Interviewer: The target is large ribosomal subunit protein bL21 from Planctomycetota.

Target sequence: MYAVIDDRGHQYKVAQGDRFDVQLMDLADGQDRIEFNRILLVGDTGSAPKVGTPVVAGAKVTAKILERLKGDKITIQKFRRRKNYRRKTGHRQQYLRLEVESITG

Starting minibinder sequence: SPEEAAIMRVIDRTVRAYNRVRDYQELSDDPGAVERVKRRAIRLLRRLARAQPAIALYIYNTIASLRQ

Computed backbone of the complex, before any changes:
């Protein structure tokens, strides 16, 4: 079983136990999970998918927050050879690394 | 169906490729890449929607999202 999450304009096709990175968001103190309620599709290889209009009613994905990734740790593989020639400073894209805990749908 | 699963994989790959180009556009040495990849993605997605009606609504909603 898998789901397609819509989070702030990005789609993520995920299954239970998958890890994925999302843009940083405000978190409550002590928050260790994120719930995604905008689910565009819930599928299984053995059955017809549930397709949202635009979201699948009652579907959600709960993900555990694993770590925060800072801009100072961004590794950009396609520019690795040219890093000394094309350095970008001042831009710090930050992400949350998540692990899918459950899919309801 | 195996055909549906294959199409979902193609859609996932296509959207991820677009997101990568969009998210890292300021680090790219190709300033037209975002628009070119978007147009290519939309053309492919339209073909897939015609090929797999069961998920066509999801595909059309995805196209609308890319155009935002």
């Amino acid at each position: 079983m898998y789901a397609v999450i819509d989070d702030r304009g990005h789609q993520y096709k995920v299954a239970q136990g998958d890890r994925f990175d999302v843009q940083l968001m405000d978190l409550a103190d002590g928050q260790d999970r994120i719930e995604f309620n905008r689910i565009l599709l819930v599928g299984d290889t053995g059955s017809a998918p549930k397709v949202g209009t635009p979201v699948v009613a009652g579907a959600k994905v709960t993900a555990k927050i694993l770590e925060r990734l800072k801009g100072d740790k961004i590794t950009i593989q396609k520019f690795r050879r040219r890093k000394n020639y094309r350095r970008k400073t001042g831009h710090r894209q930050q992400y949350l690394r998540l692990e899918v805990e459950s899919i309801t749908g | 169906s195996p055909e549906e699963a294959a199409i979902m994989r193609v859609i996932d790959r296509t959207v991820r490729a677009y997101n990568r180009v969009r998210d890292y556009q300021e680090l790219s040495d190709d300033p037209g890449a975002v628009e070119r990849v978007k147009r290519r993605a939309i053309r492919l997605l339209r073909r897939l929607a015609r090929a797999q009606p069961a998920i066509a609504l999801y595909i059309y909603n995805t196209i609308a999202s890319l155009r935002q």

All structures and binding effects discussed here are inferred by computation rather than measured.

The first round changes the binder's D to L at position 12 and N to Q at position 19. What happens?

Designer: Predicted affinity falls, so the starting design remains the incumbent. Both residues sit in helix 1, where D12 lies against target K13 and N19 against target H10. The variant cannot be placed reliably on the target. Losing an acid beside a lysine could hurt, as could lengthening the amide, but the two effects cannot be separated.

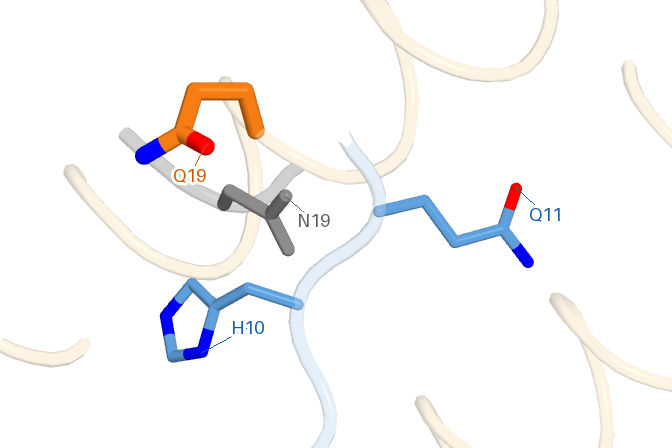
N to Q at position 19, overlaid on the earlier pose, with the old side chain gray, the new one orange and target H10 and Q11 blue. Each close-up shows one of several predicted models, with close polar atoms joined by dashes; the text follows the consensus of the predictions, so the two can differ.

Interviewer: What about Y to Q at position 24?

Designer: It is predicted to be harmless, though without a gain it is not kept. The tyrosine in helix 1 rests on target I74, whereas glutamine finds no lasting partner, and binder L27 also leaves target F79. These hydrophobic contacts seem to contribute little.

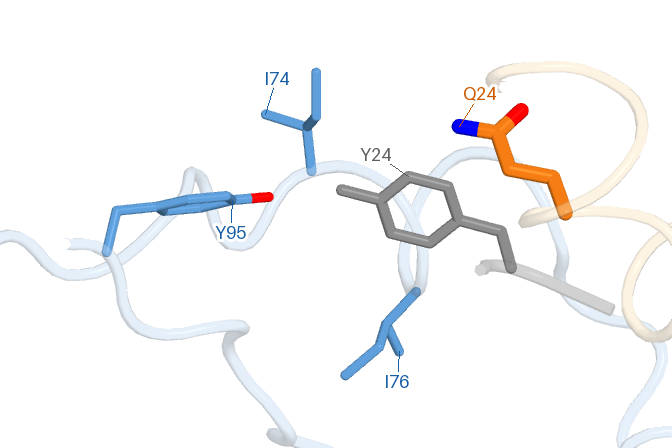
Y to Q at position 24, with target I74, I76 and Y95.

Interviewer: And Y to E at position 58?

Designer: That is a far poorer predicted binder, and it is dropped. From helix 3, the tyrosine nestles against target V4, Q11, L40 and L41 and hydrogen bonds to Q11. With glutamate, no dependable binding arrangement emerges. The likely reason is that a largely greasy patch loses its aromatic cover and is offered a charge, which is costly to bury.

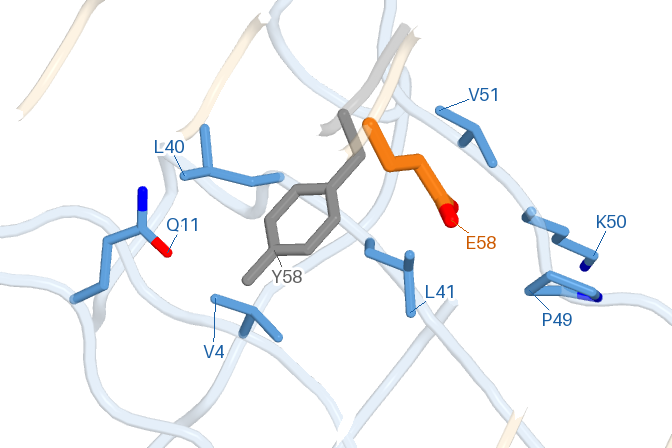
Y to E at position 58, overlaid on the earlier pose, with target residues including V4, Q11, L40 and L41.

Interviewer: How do R to F at position 16 and E to D at position 26 fare?

Designer: The pair underperforms in silico and is discarded. In helix 1, R16 only grazes target K13, and E26 has no consistent partner. The variant's placement is uncertain, and such sparse contacts do not explain the loss.

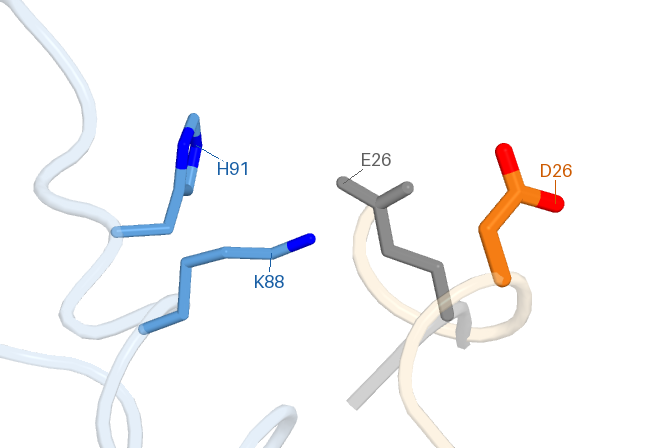
E to D at position 26, with target K88 and H91.

Interviewer: What does M to I at position 8 do?

Designer: Predicted affinity rises, making this the new incumbent. Methionine in helix 1 contacts target Y2 and L41, and isoleucine keeps both while adding K13. Elsewhere, binder S1 forms a backbone hydrogen bond with target S47, binder A5 meets target Y2, and binder D12 hydrogen bonds to the backbone of target K13. Binder L27 and I55 lose touch with target F79 and L41, respectively. The stiffer, branched side chain may seat the start of the helix more snugly.

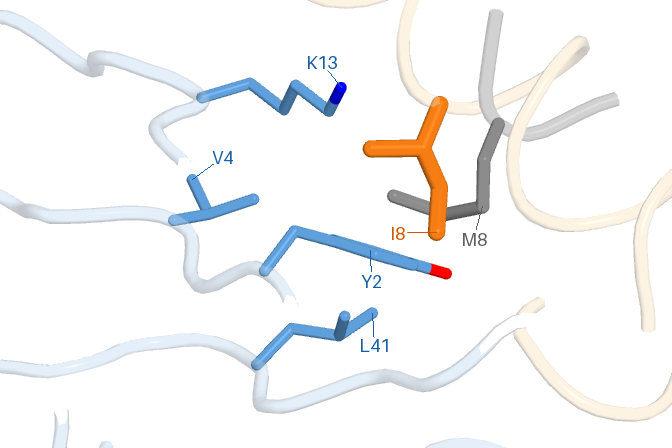
M to I at position 8, with target Y2, V4, K13 and L41.

Interviewer: On that background, what comes of V to I at position 15?

Designer: Predicted affinity holds level, and the incumbent stays. Either residue in this helix 1 position only brushes target Q11, so the extra carbon apparently finds little to cover. Binder I55 regains target L41 without evident benefit.

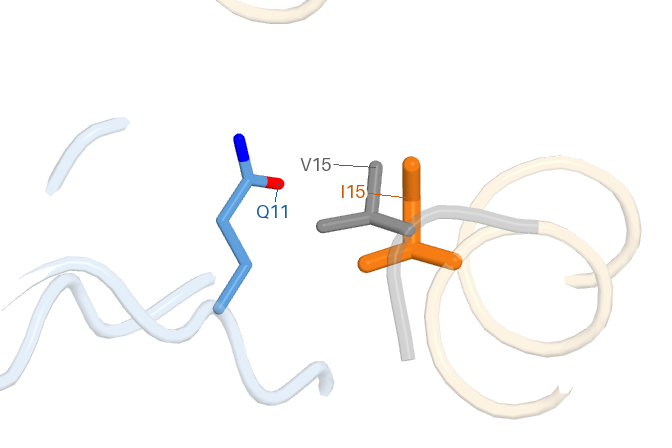
V to I at position 15, with target Q11.

Interviewer: And D to V at position 12?

Designer: The modelled interface deteriorates sharply, so aspartate stays. It lies against target K13 and hydrogen bonds to that residue's backbone, while the valine variant has no trustworthy placement. Valine's side chain can neither accept that bond nor complement lysine's charge. Together with the earlier leucine variant, this suggests the site prefers a polar, probably acidic, residue.

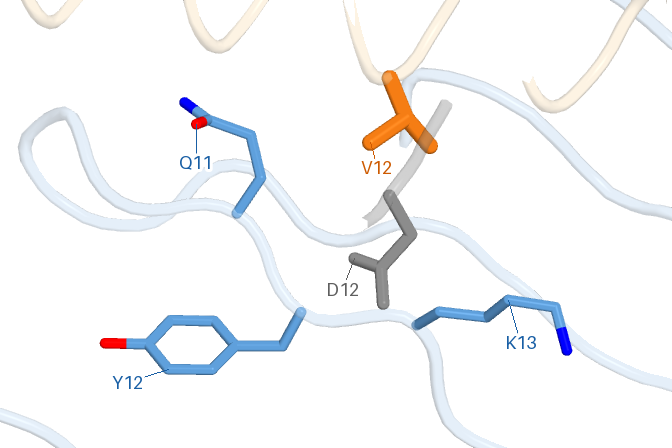
D to V at position 12, with target Q11, Y12 and K13.

Interviewer: What follows from T to S at position 62?

Designer: It is predicted to be very harmful and is not kept. Threonine in helix 3 hydrogen bonds to target Q11, and the serine variant settles into no convincing complex. Serine still has a hydroxyl, so bonding ability alone cannot explain this. Perhaps threonine's methyl helps orient that group in this particular design.

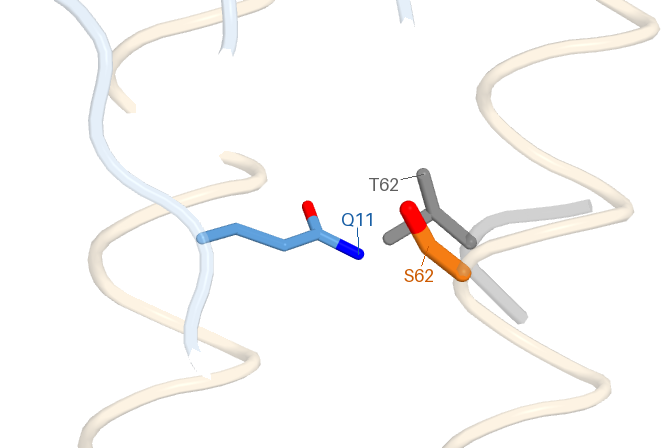
T to S at position 62, with target Q11.

Interviewer: The next round pairs R to E at position 50 with I to V at position 55. What is the result?

Designer: Predicted affinity falls steeply, and both are rejected. Position 50 in helix 2 has no regular target partner with either charge. Loop residue I55 leans on target P49, while the shorter valine only skims P49 and L41. Binder L27 also loses target H91. Looser hydrophobic packing may be responsible, but the charge reversal could also disturb the binder itself.

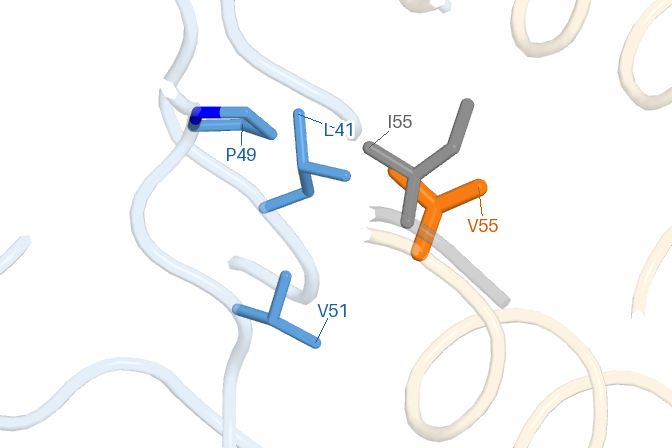
I to V at position 55, with target L41, P49 and V51.

Interviewer: What about P to G at position 31 with A to E at position 54?

Designer: This variant underperforms badly in silico, so the incumbent stands. Position 31 in helix 2 makes no stable target contact either way, and loop position 54 only grazes target V51 before and after. However, binder Y24 loses a hydrogen bond to target Y95, and binder I55 comes off target P49. Added flexibility or the new charge may act indirectly, but neither can be singled out.

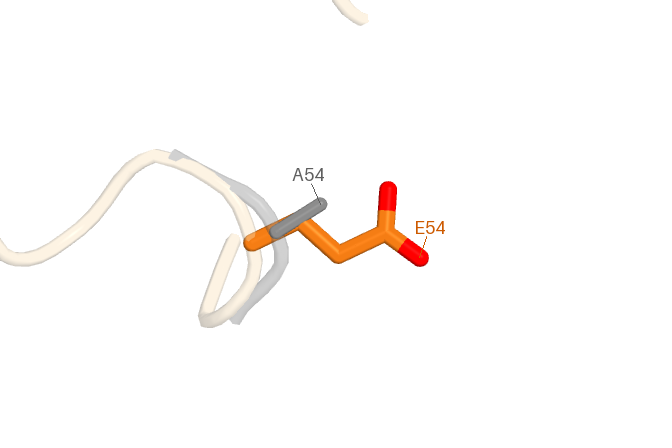
A to E at position 54, with no target residue near enough to draw.

Interviewer: How about V to I at position 15 with Y to K at position 18?

Designer: The pair outperforms the incumbent in silico by a wide margin, and both changes are carried forward. Where valine only brushed target Q11, I15 now presses against V4, Q11 and K13. One turn along helix 1, Y18 had no lasting contact, but K18 lies along target G9 and Q11, as lysine's long, flexible chain permits.

The binder also shifts. Its E4 trades target P49 for a hydrogen bond to the backbone of target G46, its I11 gains target Y2 and L41, and its S1 and A5 release target S47 and Y2. Since isoleucine alone made no difference, I infer that the lysine enables this seating, possibly with isoleucine's help.

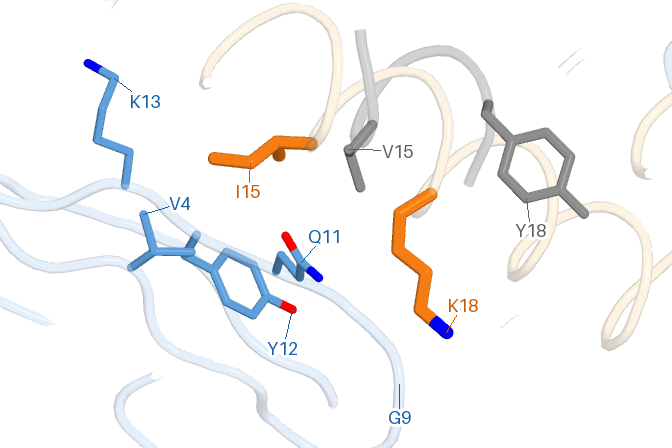
V to I at position 15 and Y to K at position 18, with target V4, G9, Q11, Y12 and K13.

Interviewer: Next come I to P at position 7 and I to V at position 15. What happens?

Designer: Together they are predicted to be harmless, and the incumbent is retained. Proline gives up isoleucine's contact with target P49, while V15 keeps target Q11 but loses V4 and K13. Binder I11 and D12 close in on target K13, which may compensate. Proline usually disrupts helices, so its tolerance here may reflect its place near the start of helix 1.

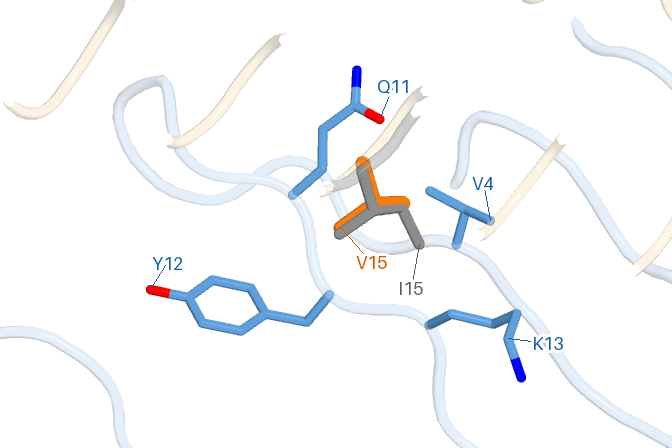
I to V at position 15, with target V4, Q11, Y12 and K13.

Interviewer: And I to V at position 15 with D to N at position 29?

Designer: This is an equivalent predicted binder, and neither change is adopted. Again V15 holds only target Q11, while binder I11 and D12 take up target K13. In the loop, D29 skims target R80, and asparagine just as lightly skims R86, R87 and K88. Neither that acid nor the larger residue at 15 appears essential.

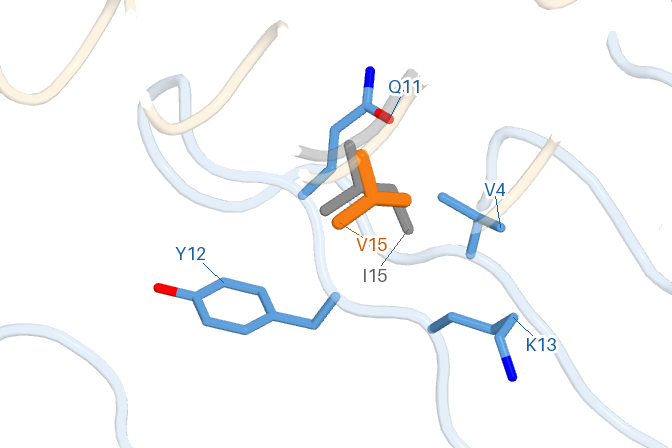
I to V at position 15, beside target V4, Q11, Y12 and K13.

Interviewer: What do D to W at position 29 and I to W at position 55 give?

Designer: The modelled interface deteriorates, so both are dropped. W29 exchanges a glancing contact with target R80 for one with N84, and W55 still covers target L41 and P49. Elsewhere, binder I8, D23 and Y58 lose their packing against target Y2, F79 and Q11, respectively, although binder I11 gains target K13 and binder L27 gains target I76. A bulky ring at either loop position may nudge other residues out of place.

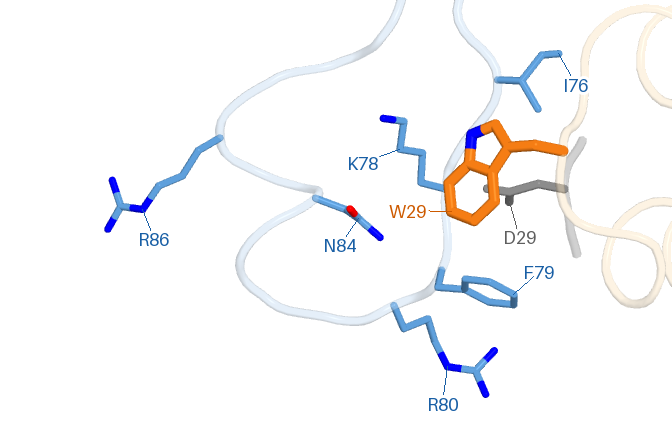
D to W at position 29, with target I76, K78, F79, R80, N84 and R86.

Interviewer: What about R to E at position 36?

Designer: Predicted affinity is essentially unchanged, and arginine stays. R36 in helix 2 sits near target R81, positive beside positive. Glutamate removes that pairing but forms no steady contact of its own, while binder L27 picks up target I76. Any repulsion is probably mild, perhaps screened by water.

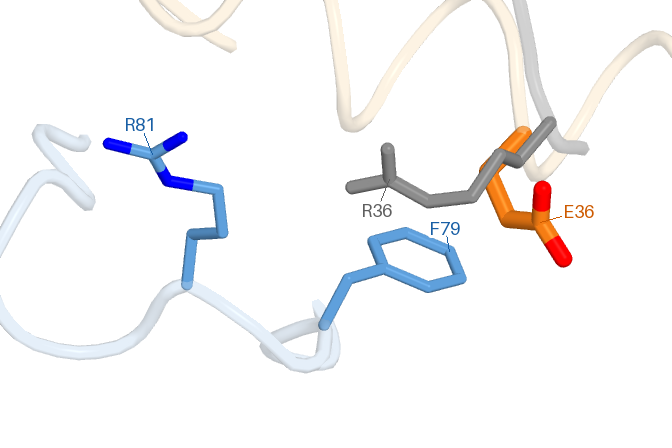
R to E at position 36, with target F79 and R81.

Interviewer: And I to M at position 7 with L to F at position 57?

Designer: The variant matches the incumbent in silico without replacing it. Methionine rests on target P49 as isoleucine does. In helix 3, leucine sits against target V51, whereas phenylalanine makes only slight contact. The larger ring seems to find no extra surface to use.

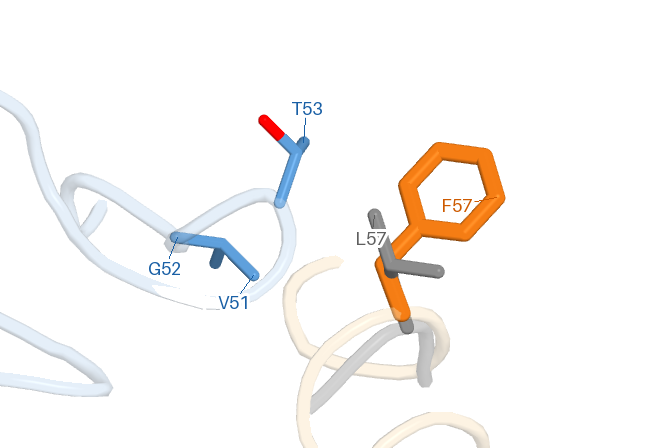
L to F at position 57, with target V51, G52 and T53.

Interviewer: How does D to W at position 29 fare with N to M at position 61?

Designer: The combination is predicted to be harmless, but is not taken forward. W29 lies on target I76 instead of grazing R80. In helix 3, N61 hydrogen bonds to the backbone of target G52 and touches P54, while methionine gives up the bond and contacts T53 and P54. Binder D23, Y24 and L27 all leave target F79, so gains and losses may cancel. Tolerance of W29 here also points to W55 as the likelier problem in the double tryptophan variant.

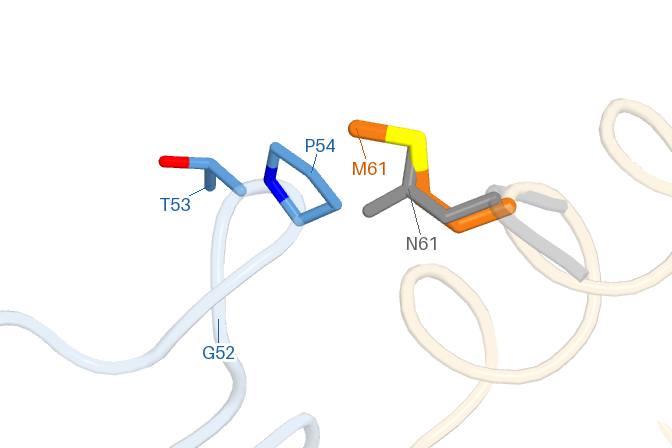
N to M at position 61, with target G52, T53 and P54.

Interviewer: What comes of Y to L at position 24 and R to K at position 36?

Designer: Predicted affinity hardly moves, leaving the incumbent in place. Y24 contacts target F79 and R36 lies near target R81, but neither replacement has a persistent partner. Binder D23 and L27 also part from target F79, which again suggests that covering this ring matters little.

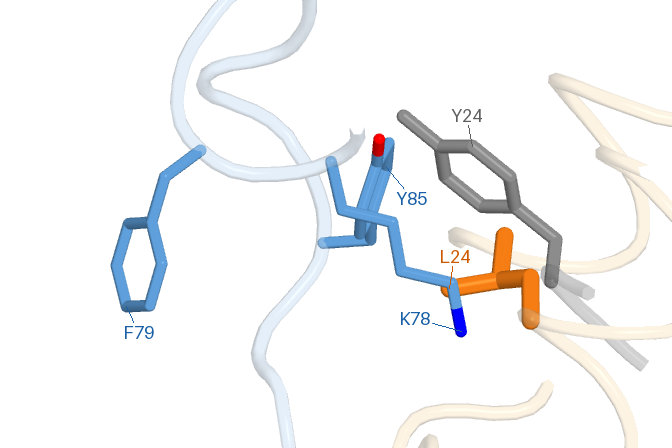
Y to L at position 24, with target K78, F79 and Y85.

Interviewer: And I to L at position 55 with T to S at position 62?

Designer: The modelled interface is about as good as before, so the incumbent remains. Leucine touches target L41 and P49 more lightly than isoleucine does. Serine preserves threonine's hydrogen bond to target Q11, and binder K18 switches from resting on target G9 to hydrogen bonding with its backbone. The same serine was predicted to be very harmful earlier, so its effect seems to depend on context, perhaps the shifted seating or the accompanying leucine.

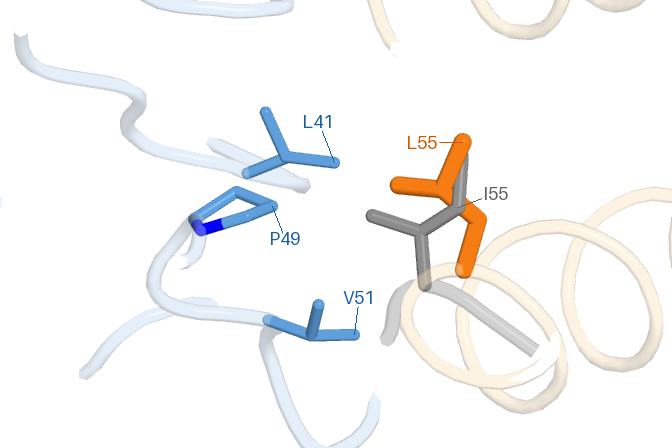
I to L at position 55, with target L41, P49 and V51.

Interviewer: Which design is best overall?

Designer: The incumbent from round 11, a far better predicted binder than the start. It carries M to I at position 8, V to I at position 15 and Y to K at position 18, and its interface is modelled with confidence.

Final sequence: SPEEAAIIRVIDRTIRAKNRVRDYQELSDDPGAVERVKRRAIRLLRRLARAQPAIALYIYNTIASLRQ

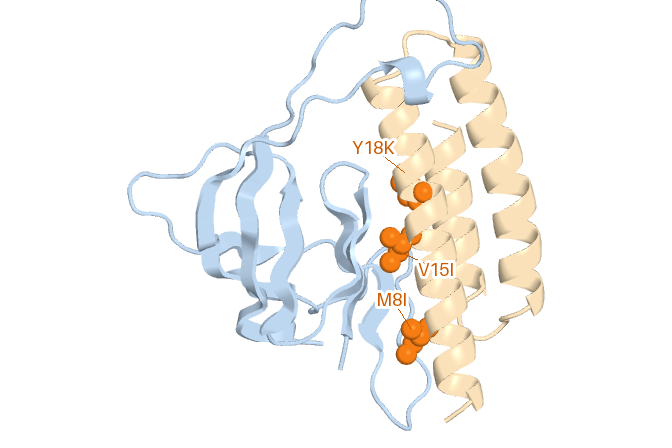
The whole final complex, with the target pale blue, the binder pale orange and side chains that differ from the start as orange spheres.

Interviewer: What does this target want from a binder?

Designer: The predictions favor hydrophobic cover over the target's strand residues Y2, V4, L40 and L41, with polar partners for its Q11 and K13. On binder helix 1, that means isoleucine at 8, supported by I11, and aspartate at 12, which forms a salt bridge with target K13 in the final model. Lysine at 18 reaches target G9 and Q11, accompanied by isoleucine or valine at 15. On helix 3, they favor tyrosine at 58 and a hydroxyl at 62, with threonine safer than serine. Binder position 55 appears to suit isoleucine or leucine beside target L41 and P49.

They argue against a hydrophobic residue at binder position 12 or an acid at 58, and, less certainly because those changes came in pairs, against valine or tryptophan at 55. Changes at binder positions 24, 29 and 36, facing the region around target F79, are mostly tolerated but bring no predicted gain.